Mutating a minibinder against a bacterial peroxiredoxin

The target is a bacterial thioredoxin-dependent peroxiredoxin: MVEVGQLAPDFELISDREETVRLSDFRGQKVVLYFYPKADTPGCTKQACALRDIHPQVESASTVVIGISPDKPVKLAKFREKYQLPFILLSDPDHQVAEAYGAWGEKRSFGKTYYGIVRSHFAIDEGGHLVEARLNVKPLSTADLALHLVTA

The starting design is a 92-residue minibinder: HIPTYTEYVQRAGLRILRRMKREEGLNEKAFNEIKNLILATRYSDDDDEENERVFARFMKKMMRILRKHHGEKAGRELLDLFNSRMHQWSLQ

The predicted pose of the binder on its target:
Amino acid sequence: MVEVGQLAPDFELISDREETVRLSDFRGQKVVLYFYPKADTPGCTKQACALRDIHPQVESASTVVIGISPDKPVKLAKFREKYQLPFILLSDPDHQVAEAYGAWGEKRSFGKTYYGIVRSHFAIDEGGHLVEARLNVKPLSTADLALHLVTA
Amino acid sequence: HIPTYTEYVQRAGLRILRRMKREEGLNEKAFNEIKNLILATRYSDDDDEENERVFARFMKKMMRILRKHHGEKAGRELLDLFNSRMHQWSLQ
């Protein structure tokens, strides 16, 4: 598990547009980073749509939103198009970045346990350091985090 | 339109139940009763722990229906199959 105050683990991932994106590309801006299990499912869609709905406020405050899931870029592109998502969507198909953030763990689904993405969000300052780190978050809480970050 | 988690789970459950009727010997009376149970079960959009509790209660009710129409052994086998397929669907 990462801790507030540390340098956020850097990563290099492919976006839904097949472009390489690094966390370190965003030095000088605040970053809201979140992990979600699977594009185009009810909870993940609520989370993304809530962030979309407040995105003008976040963007105008020099803050970037990045969503990461194991979905392949083509599925992320469909997710973006279907819900008109304006922020960055990155593919972590082997969950290595999720593991670096502690966003991979044991879950239950329909009475059985398995390992998967733990819904989580993180706030990263302009120098790349974590100022918020939360695991097991509810879908709508990530938009709340983003608003607090840009209005504080 | 964002489907609710209830709608999402209901669609998967009905698809699986129809396959069980077609391929696994689930009889018509059990099918109809379990179909109604699926349609009457509500889930939260954002509380996974509650949803696991809701599903546990659903499974108890489904087992009573299956026991009534198929007996204990066959009913348990059908229940375990439904649970396994729901779990596998949720991993996709």

The site has two main parts. One is a hairpin running from target Arg108 to Tyr114, with Phe110 and Gly111 at its turn. Binder Val9, Phe55, Met86, Trp89 and Ser90 gather around that phenylalanine. The other is a loop and helix spanning target Lys38 to Cys49, met mostly by the binder's N-terminal region.

All the structures and outcomes here are computed from predicted interfaces, not measured. Each step mutates the baseline, meaning the best design so far, and is compared with it.

1. Q: What happens with Tyr5Gln in the binder's first helix and Ser44Thr in one of its loops? A: The design is more likely to bind, by the model, and becomes the baseline. Tyr5 rests against target Pro42, whereas glutamine only grazes it. Position 44 has no lasting contact with the target as either serine or threonine. The contacts don't explain the gain, and neither mutation can be credited alone.

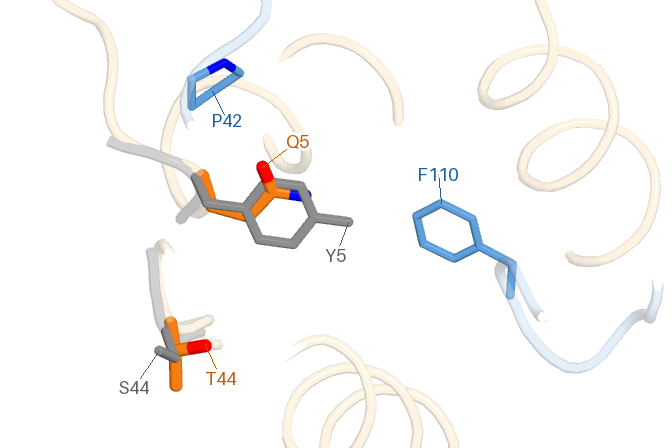
Tyr5Gln and Ser44Thr, with old side chains in gray, new ones in orange, and target Pro42 and Phe110 in blue. Each close-up shows one of several predicted models, with close polar atoms joined by dashes; the text goes by what most predictions agree on, which may be fewer bonds.

2. Q: How do Arg85Tyr and His87Phe, both in helix 4, fare? A: The model rates this pair more likely to bind, so both are carried forward. Position 85 stays clear of the target. His87 hydrogen-bonds to the backbone of target Ser109 and lies against Lys112 and Tyr114. Phenylalanine gives up the bond but leans on those same residues. A nonpolar ring may suit the tyrosine and the lysine's hydrocarbon stem better, though Arg85Tyr could also contribute.

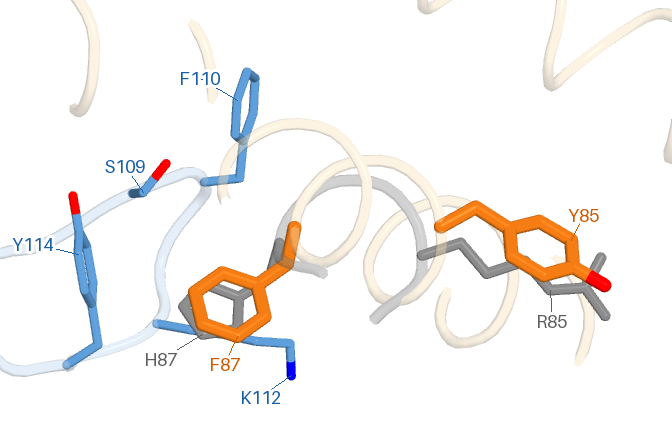
His87Phe and Arg85Tyr, shown with target Ser109, Phe110, Lys112 and Tyr114.

3. Q: What about Val9Leu in helix 1 with Phe87Met in helix 4? A: Binding is predicted to be less likely, and the baseline stands. Leu9 still meets target Phe110, while Met87 keeps Lys112 and Tyr114 but trades Ser109 for Phe110. Binder Glu52 loses its contact with target Ser109 and its hydrogen bonds to the backbone of Phe110 and Gly111. That loss may outweigh the new contacts, which include a salt bridge from binder Asp48 to target Arg119.

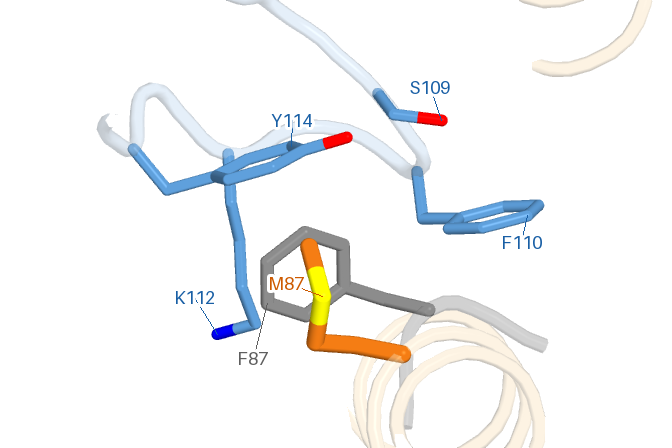
Phe87Met, shown with target Ser109, Phe110, Lys112 and Tyr114.

4. Q: Where do Tyr8Arg in helix 1 and Phe87Gln in helix 4 lead? A: To a design the model finds far less likely to bind, so neither is kept. Tyr8 covers target Thr41 and Pro42, but arginine holds only Pro42. Gln87 hydrogen-bonds to the backbone of target Phe110 and stays on Lys112, yet leaves Ser109 and Tyr114. Binder Ile2 also comes off target Cys49. Flexible polar chains probably cover these surfaces less well than rings do.

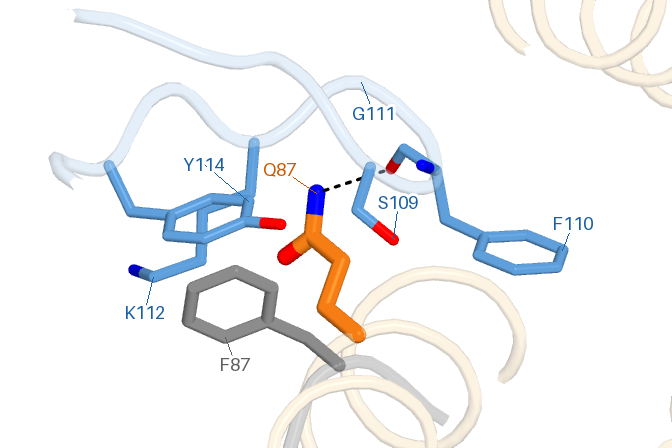
Phe87Gln, with target Ser109, Phe110, Gly111, Lys112 and Tyr114.

5. Q: What does Pro3Leu do in the binder's N-terminal loop? A: It makes binding far less likely, by the model, and is dropped. Pro3 only brushes target Pro42 and Tyr83, yet the leucine variant cannot be placed reliably on the target. Proline restricts the backbone, so its role may be to hold this loop, including neighboring Ile2, in shape.

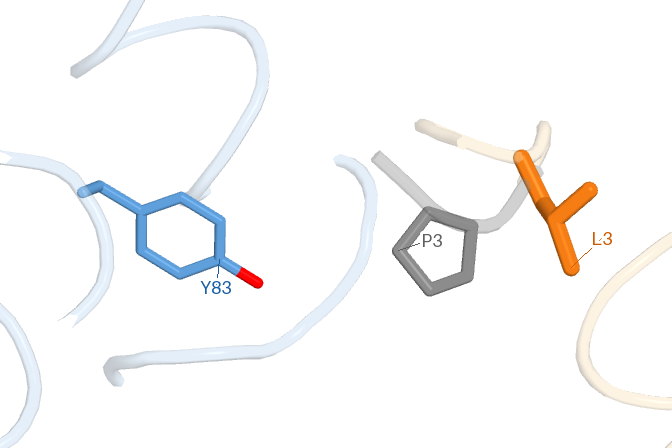
Pro3Leu, shown with target Tyr83.

6. Q: And Thr4Ser in that loop, together with Tyr8Lys in helix 1? A: This variant is computed to be much less likely to bind, leaving the baseline in place. Ser4 loses threonine's faint touch on target Pro42. Lys8 keeps Pro42 but not Thr41, and binder Ile2 again parts from target Cys49. The echo of step 4 suggests that the Tyr8 ring helps seat this end of the binder, although neither step changes it alone.

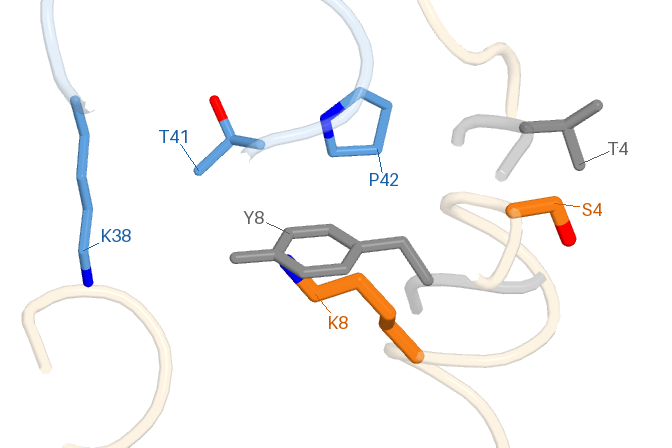
Tyr8Lys and Thr4Ser, with target Lys38, Thr41 and Pro42.

7. Q: What comes of Asn83Gln in helix 4? A: By the model, the design is more likely to bind, and it is the new baseline. Asn83 hardly reaches target Phe110 and Lys112. Glutamine carries the same amide on a chain one carbon longer, and it hydrogen-bonds to the Phe110 backbone while lying against Lys112. The gain belongs to this single mutation, and the extra reach is the likely reason.

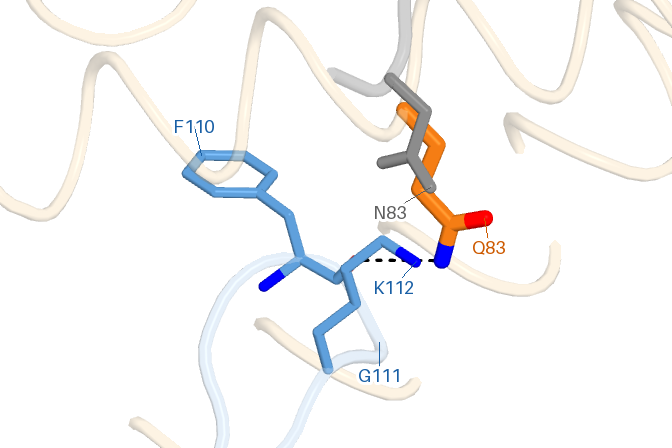
Asn83Gln, with target Phe110, Gly111 and Lys112.

8. Q: How does the same position take Gln83Tyr? A: The predicted chance of binding falls sharply, so glutamine stays. The model finds no dependable arrangement for the complex, leaving no new contacts to read. A bulky, rigid ring presumably cannot reproduce the amide's bond to the target Phe110 backbone, and it may crowd the turn.

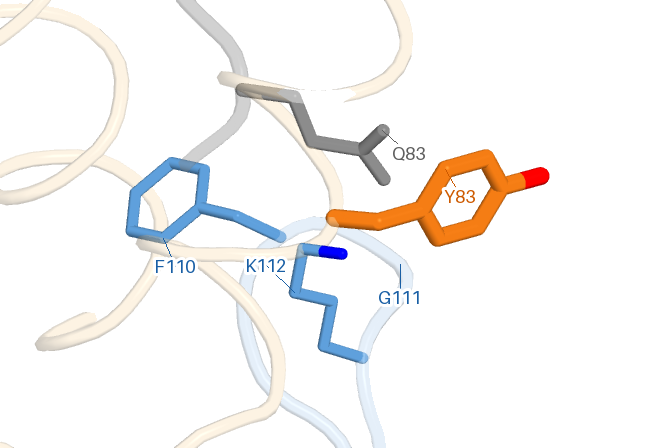
Gln83Tyr laid onto the earlier design's pose, with target Phe110, Gly111 and Lys112.

9. Q: What is the effect of Ser84Ala, next along helix 4? A: The model finds it about as likely to bind, and the baseline keeps serine. Both side chains merely skim target Lys112, which suggests that the hydroxyl adds little at this edge of the interface.

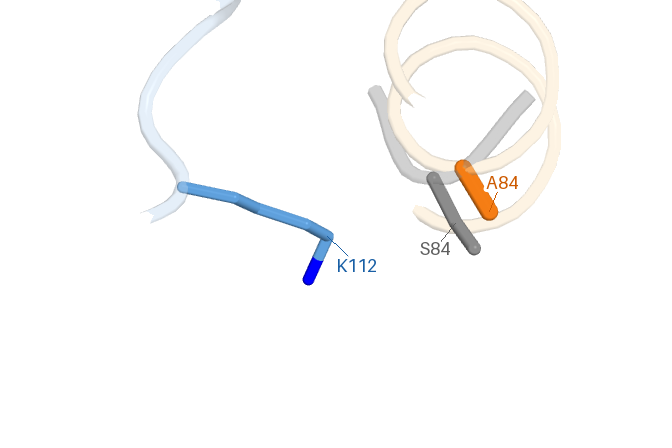
Ser84Ala, shown with target Lys112.

10. Q: How about Leu91Phe at the end of helix 4? A: The design comes out less likely to bind in the model and is set aside. Either side chain sits against target Tyr114, and the variant adds a hydrogen bond from the backbone of binder Ser90 to target Lys38. These contacts offer no clear reason for the decline.

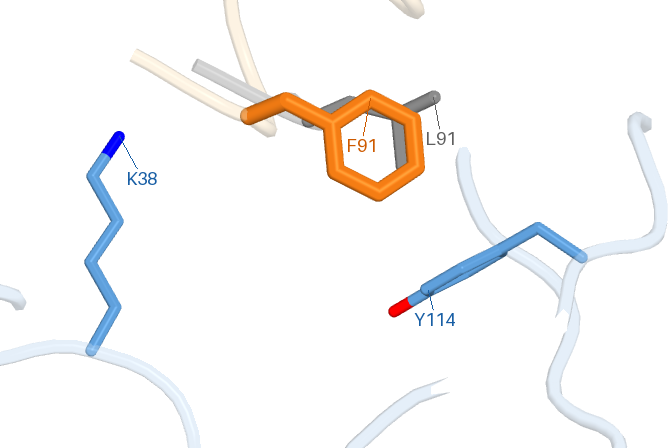
Leu91Phe, with target Lys38 and Tyr114.

11. Q: What follows from Phe55Leu in helix 3? A: Binding becomes far less likely, by the model, and Phe55 is retained. Leucine still touches target Phe110, and binder Gln83 gains contact with it. However, binder Val9 loses Phe110, while Glu52 loses both its contact with target Ser109 and its bond to the Phe110 backbone. The larger ring seems to shape the pocket so that its neighbors can engage the hairpin.

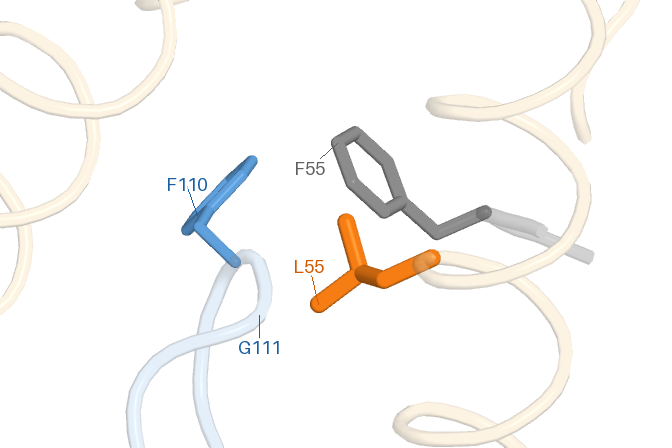
Phe55Leu, with target Phe110 and Gly111.

12. Q: What do Asp46Ser in a binder loop and Phe87Gln in helix 4 do together? A: They leave the design much less likely to bind, as modelled, and are discarded. In the baseline, Asp46 lightly touches target Lys138 and Pro139, while Phe87 lies on Ser109, Lys112 and Tyr114. The variant's position on the target is uncertain. Phe87Gln also features in step 4, which makes it the stronger suspect without clearing Asp46Ser.

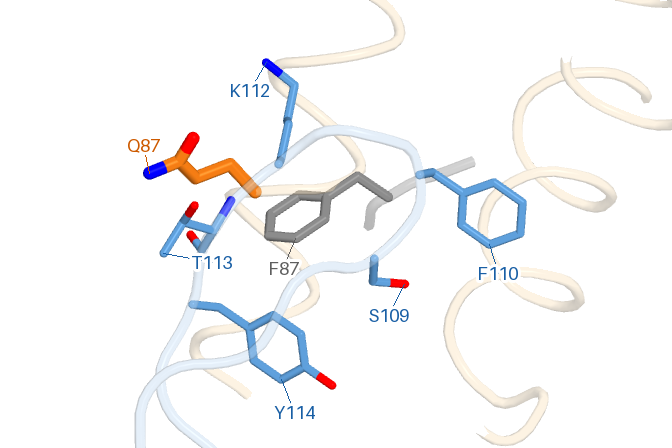
Phe87Gln laid onto the earlier design's pose, with target Ser109, Phe110, Lys112, Thr113 and Tyr114.

13. Q: How does the design respond to Tyr8Asn in helix 1 and Glu52Val in helix 3? A: The model judges it far less likely to bind, so the baseline is unchanged. No trustworthy complex emerges. Glu52 normally lies along target Arg108 and Ser109 and hydrogen-bonds to the backbone of Phe110 and Gly111, which a valine side chain cannot do. Asparagine also offers less surface than tyrosine to target Thr41 and Pro42. Either loss could be responsible.

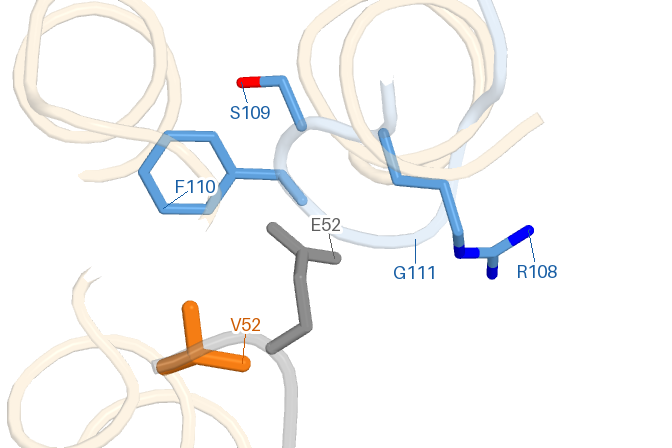
Glu52Val laid onto the earlier design's pose, with target Arg108, Ser109, Phe110 and Gly111.

14. Q: What happens when helix 4 carries Phe87Met and Ser90Tyr? A: Predicted binding is much less likely, and neither mutation is adopted. In the baseline, Ser90 hydrogen-bonds to target Ser109 and nestles against Phe110, with binder Phe87 one helical turn away. The variant has no reliable placement. Tyrosine may be too large for the serine's spot, though methionine at 87 is also part of the setback in step 3.

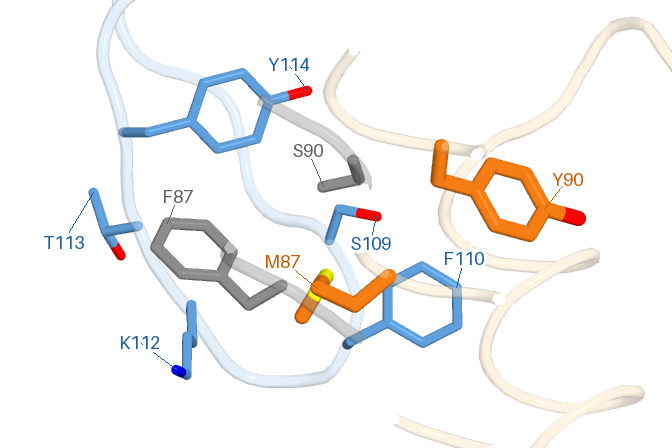
Phe87Met and Ser90Tyr, with target Ser109, Phe110, Lys112, Thr113 and Tyr114.

15. Q: What about His1Trp at the N-terminus and Ser90Thr in helix 4? A: This pair is far less likely to bind, according to the model, and is left behind. His1 has no stable target contact, and the variant's fit is too uncertain to inspect. Threonine keeps a hydroxyl but adds a methyl branch. Taken with step 14, this hints at tight space beside target Ser109 and Phe110, but the tryptophan cannot be ruled out.

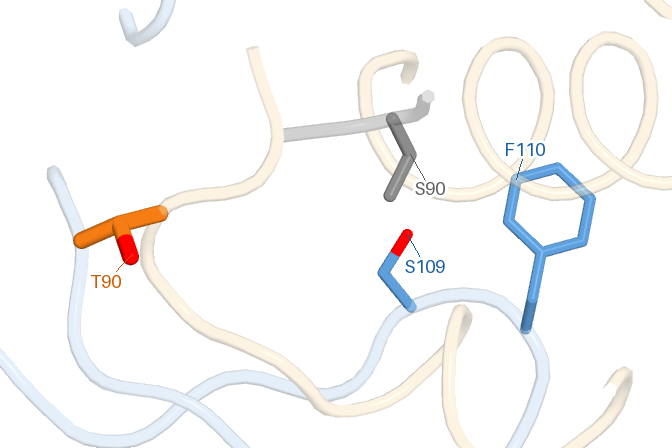
Ser90Thr laid onto the earlier design's pose, with target Ser109 and Phe110.

16. Q: What does Ile2Val do in the N-terminal loop? A: The modelled likelihood of binding is essentially unchanged, and isoleucine stays. Ile2 rests on target Thr45, Lys46 and Cys49. The shorter valine keeps Thr45 and picks up target Tyr83 in place of the others, so this patch appears to accept either branched hydrophobic side chain.

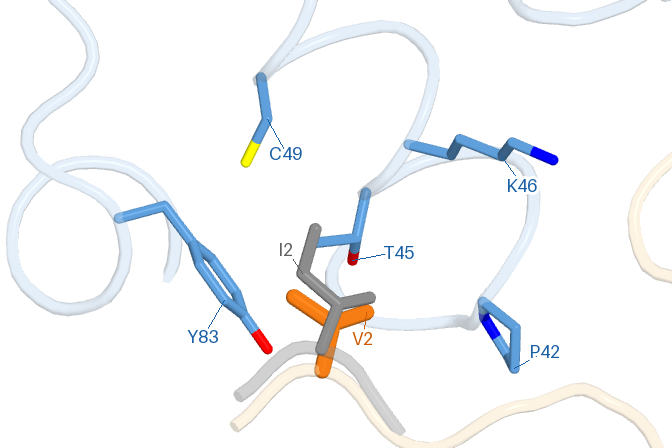
Ile2Val, with target Pro42, Thr45, Lys46, Cys49 and Tyr83.

The best design is the baseline from step 7, carrying Tyr5Gln, Ser44Thr, Asn83Gln, Arg85Tyr and His87Phe. By the model, it is far more likely to bind than the start, and its interface is predicted with confidence.

Its sequence is: HIPTQTEYVQRAGLRILRRMKREEGLNEKAFNEIKNLILATRYTDDDDEENERVFARFMKKMMRILRKHHGEKAGRELLDLFQSYMFQWSLQ

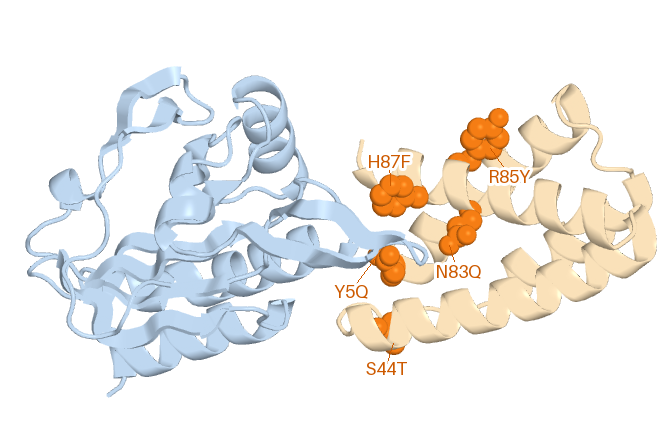
The final complex, with the target in pale blue, the binder in pale orange and side chains that differ from the start as orange spheres.

The predictions favor a binder that encloses target Phe110 in a hydrophobic pocket and hydrogen-bonds to the backbone of the hairpin's turn. Binder Val9, Phe55, Met86 and Trp89 form the pocket, with phenylalanine strongly preferred to leucine at 55. Glu52 and Gln83 supply the bonds, and at 83 glutamine does better than either the shorter asparagine or the bulkier tyrosine. Along the target's strands, the favored binder residues are phenylalanine at 87, a small serine at 90 and leucine at 91, although the evidence for 87 and 90 comes only from paired mutations.

On the other part of the site, the favored design lays aromatic Tyr8 over target Thr41 and Pro42, a preference also drawn from paired mutations. It keeps proline at 3, takes isoleucine or valine at 2, and has an untested salt bridge from binder Asp45 to target Lys46. The predictions argue against swapping the rings at binder positions 8 and 87 for flexible or polar chains, shrinking 55, loosening the backbone at 3, putting rings at 83 or 91, or enlarging 90, and against changes that pull Glu52 away from the target's backbone.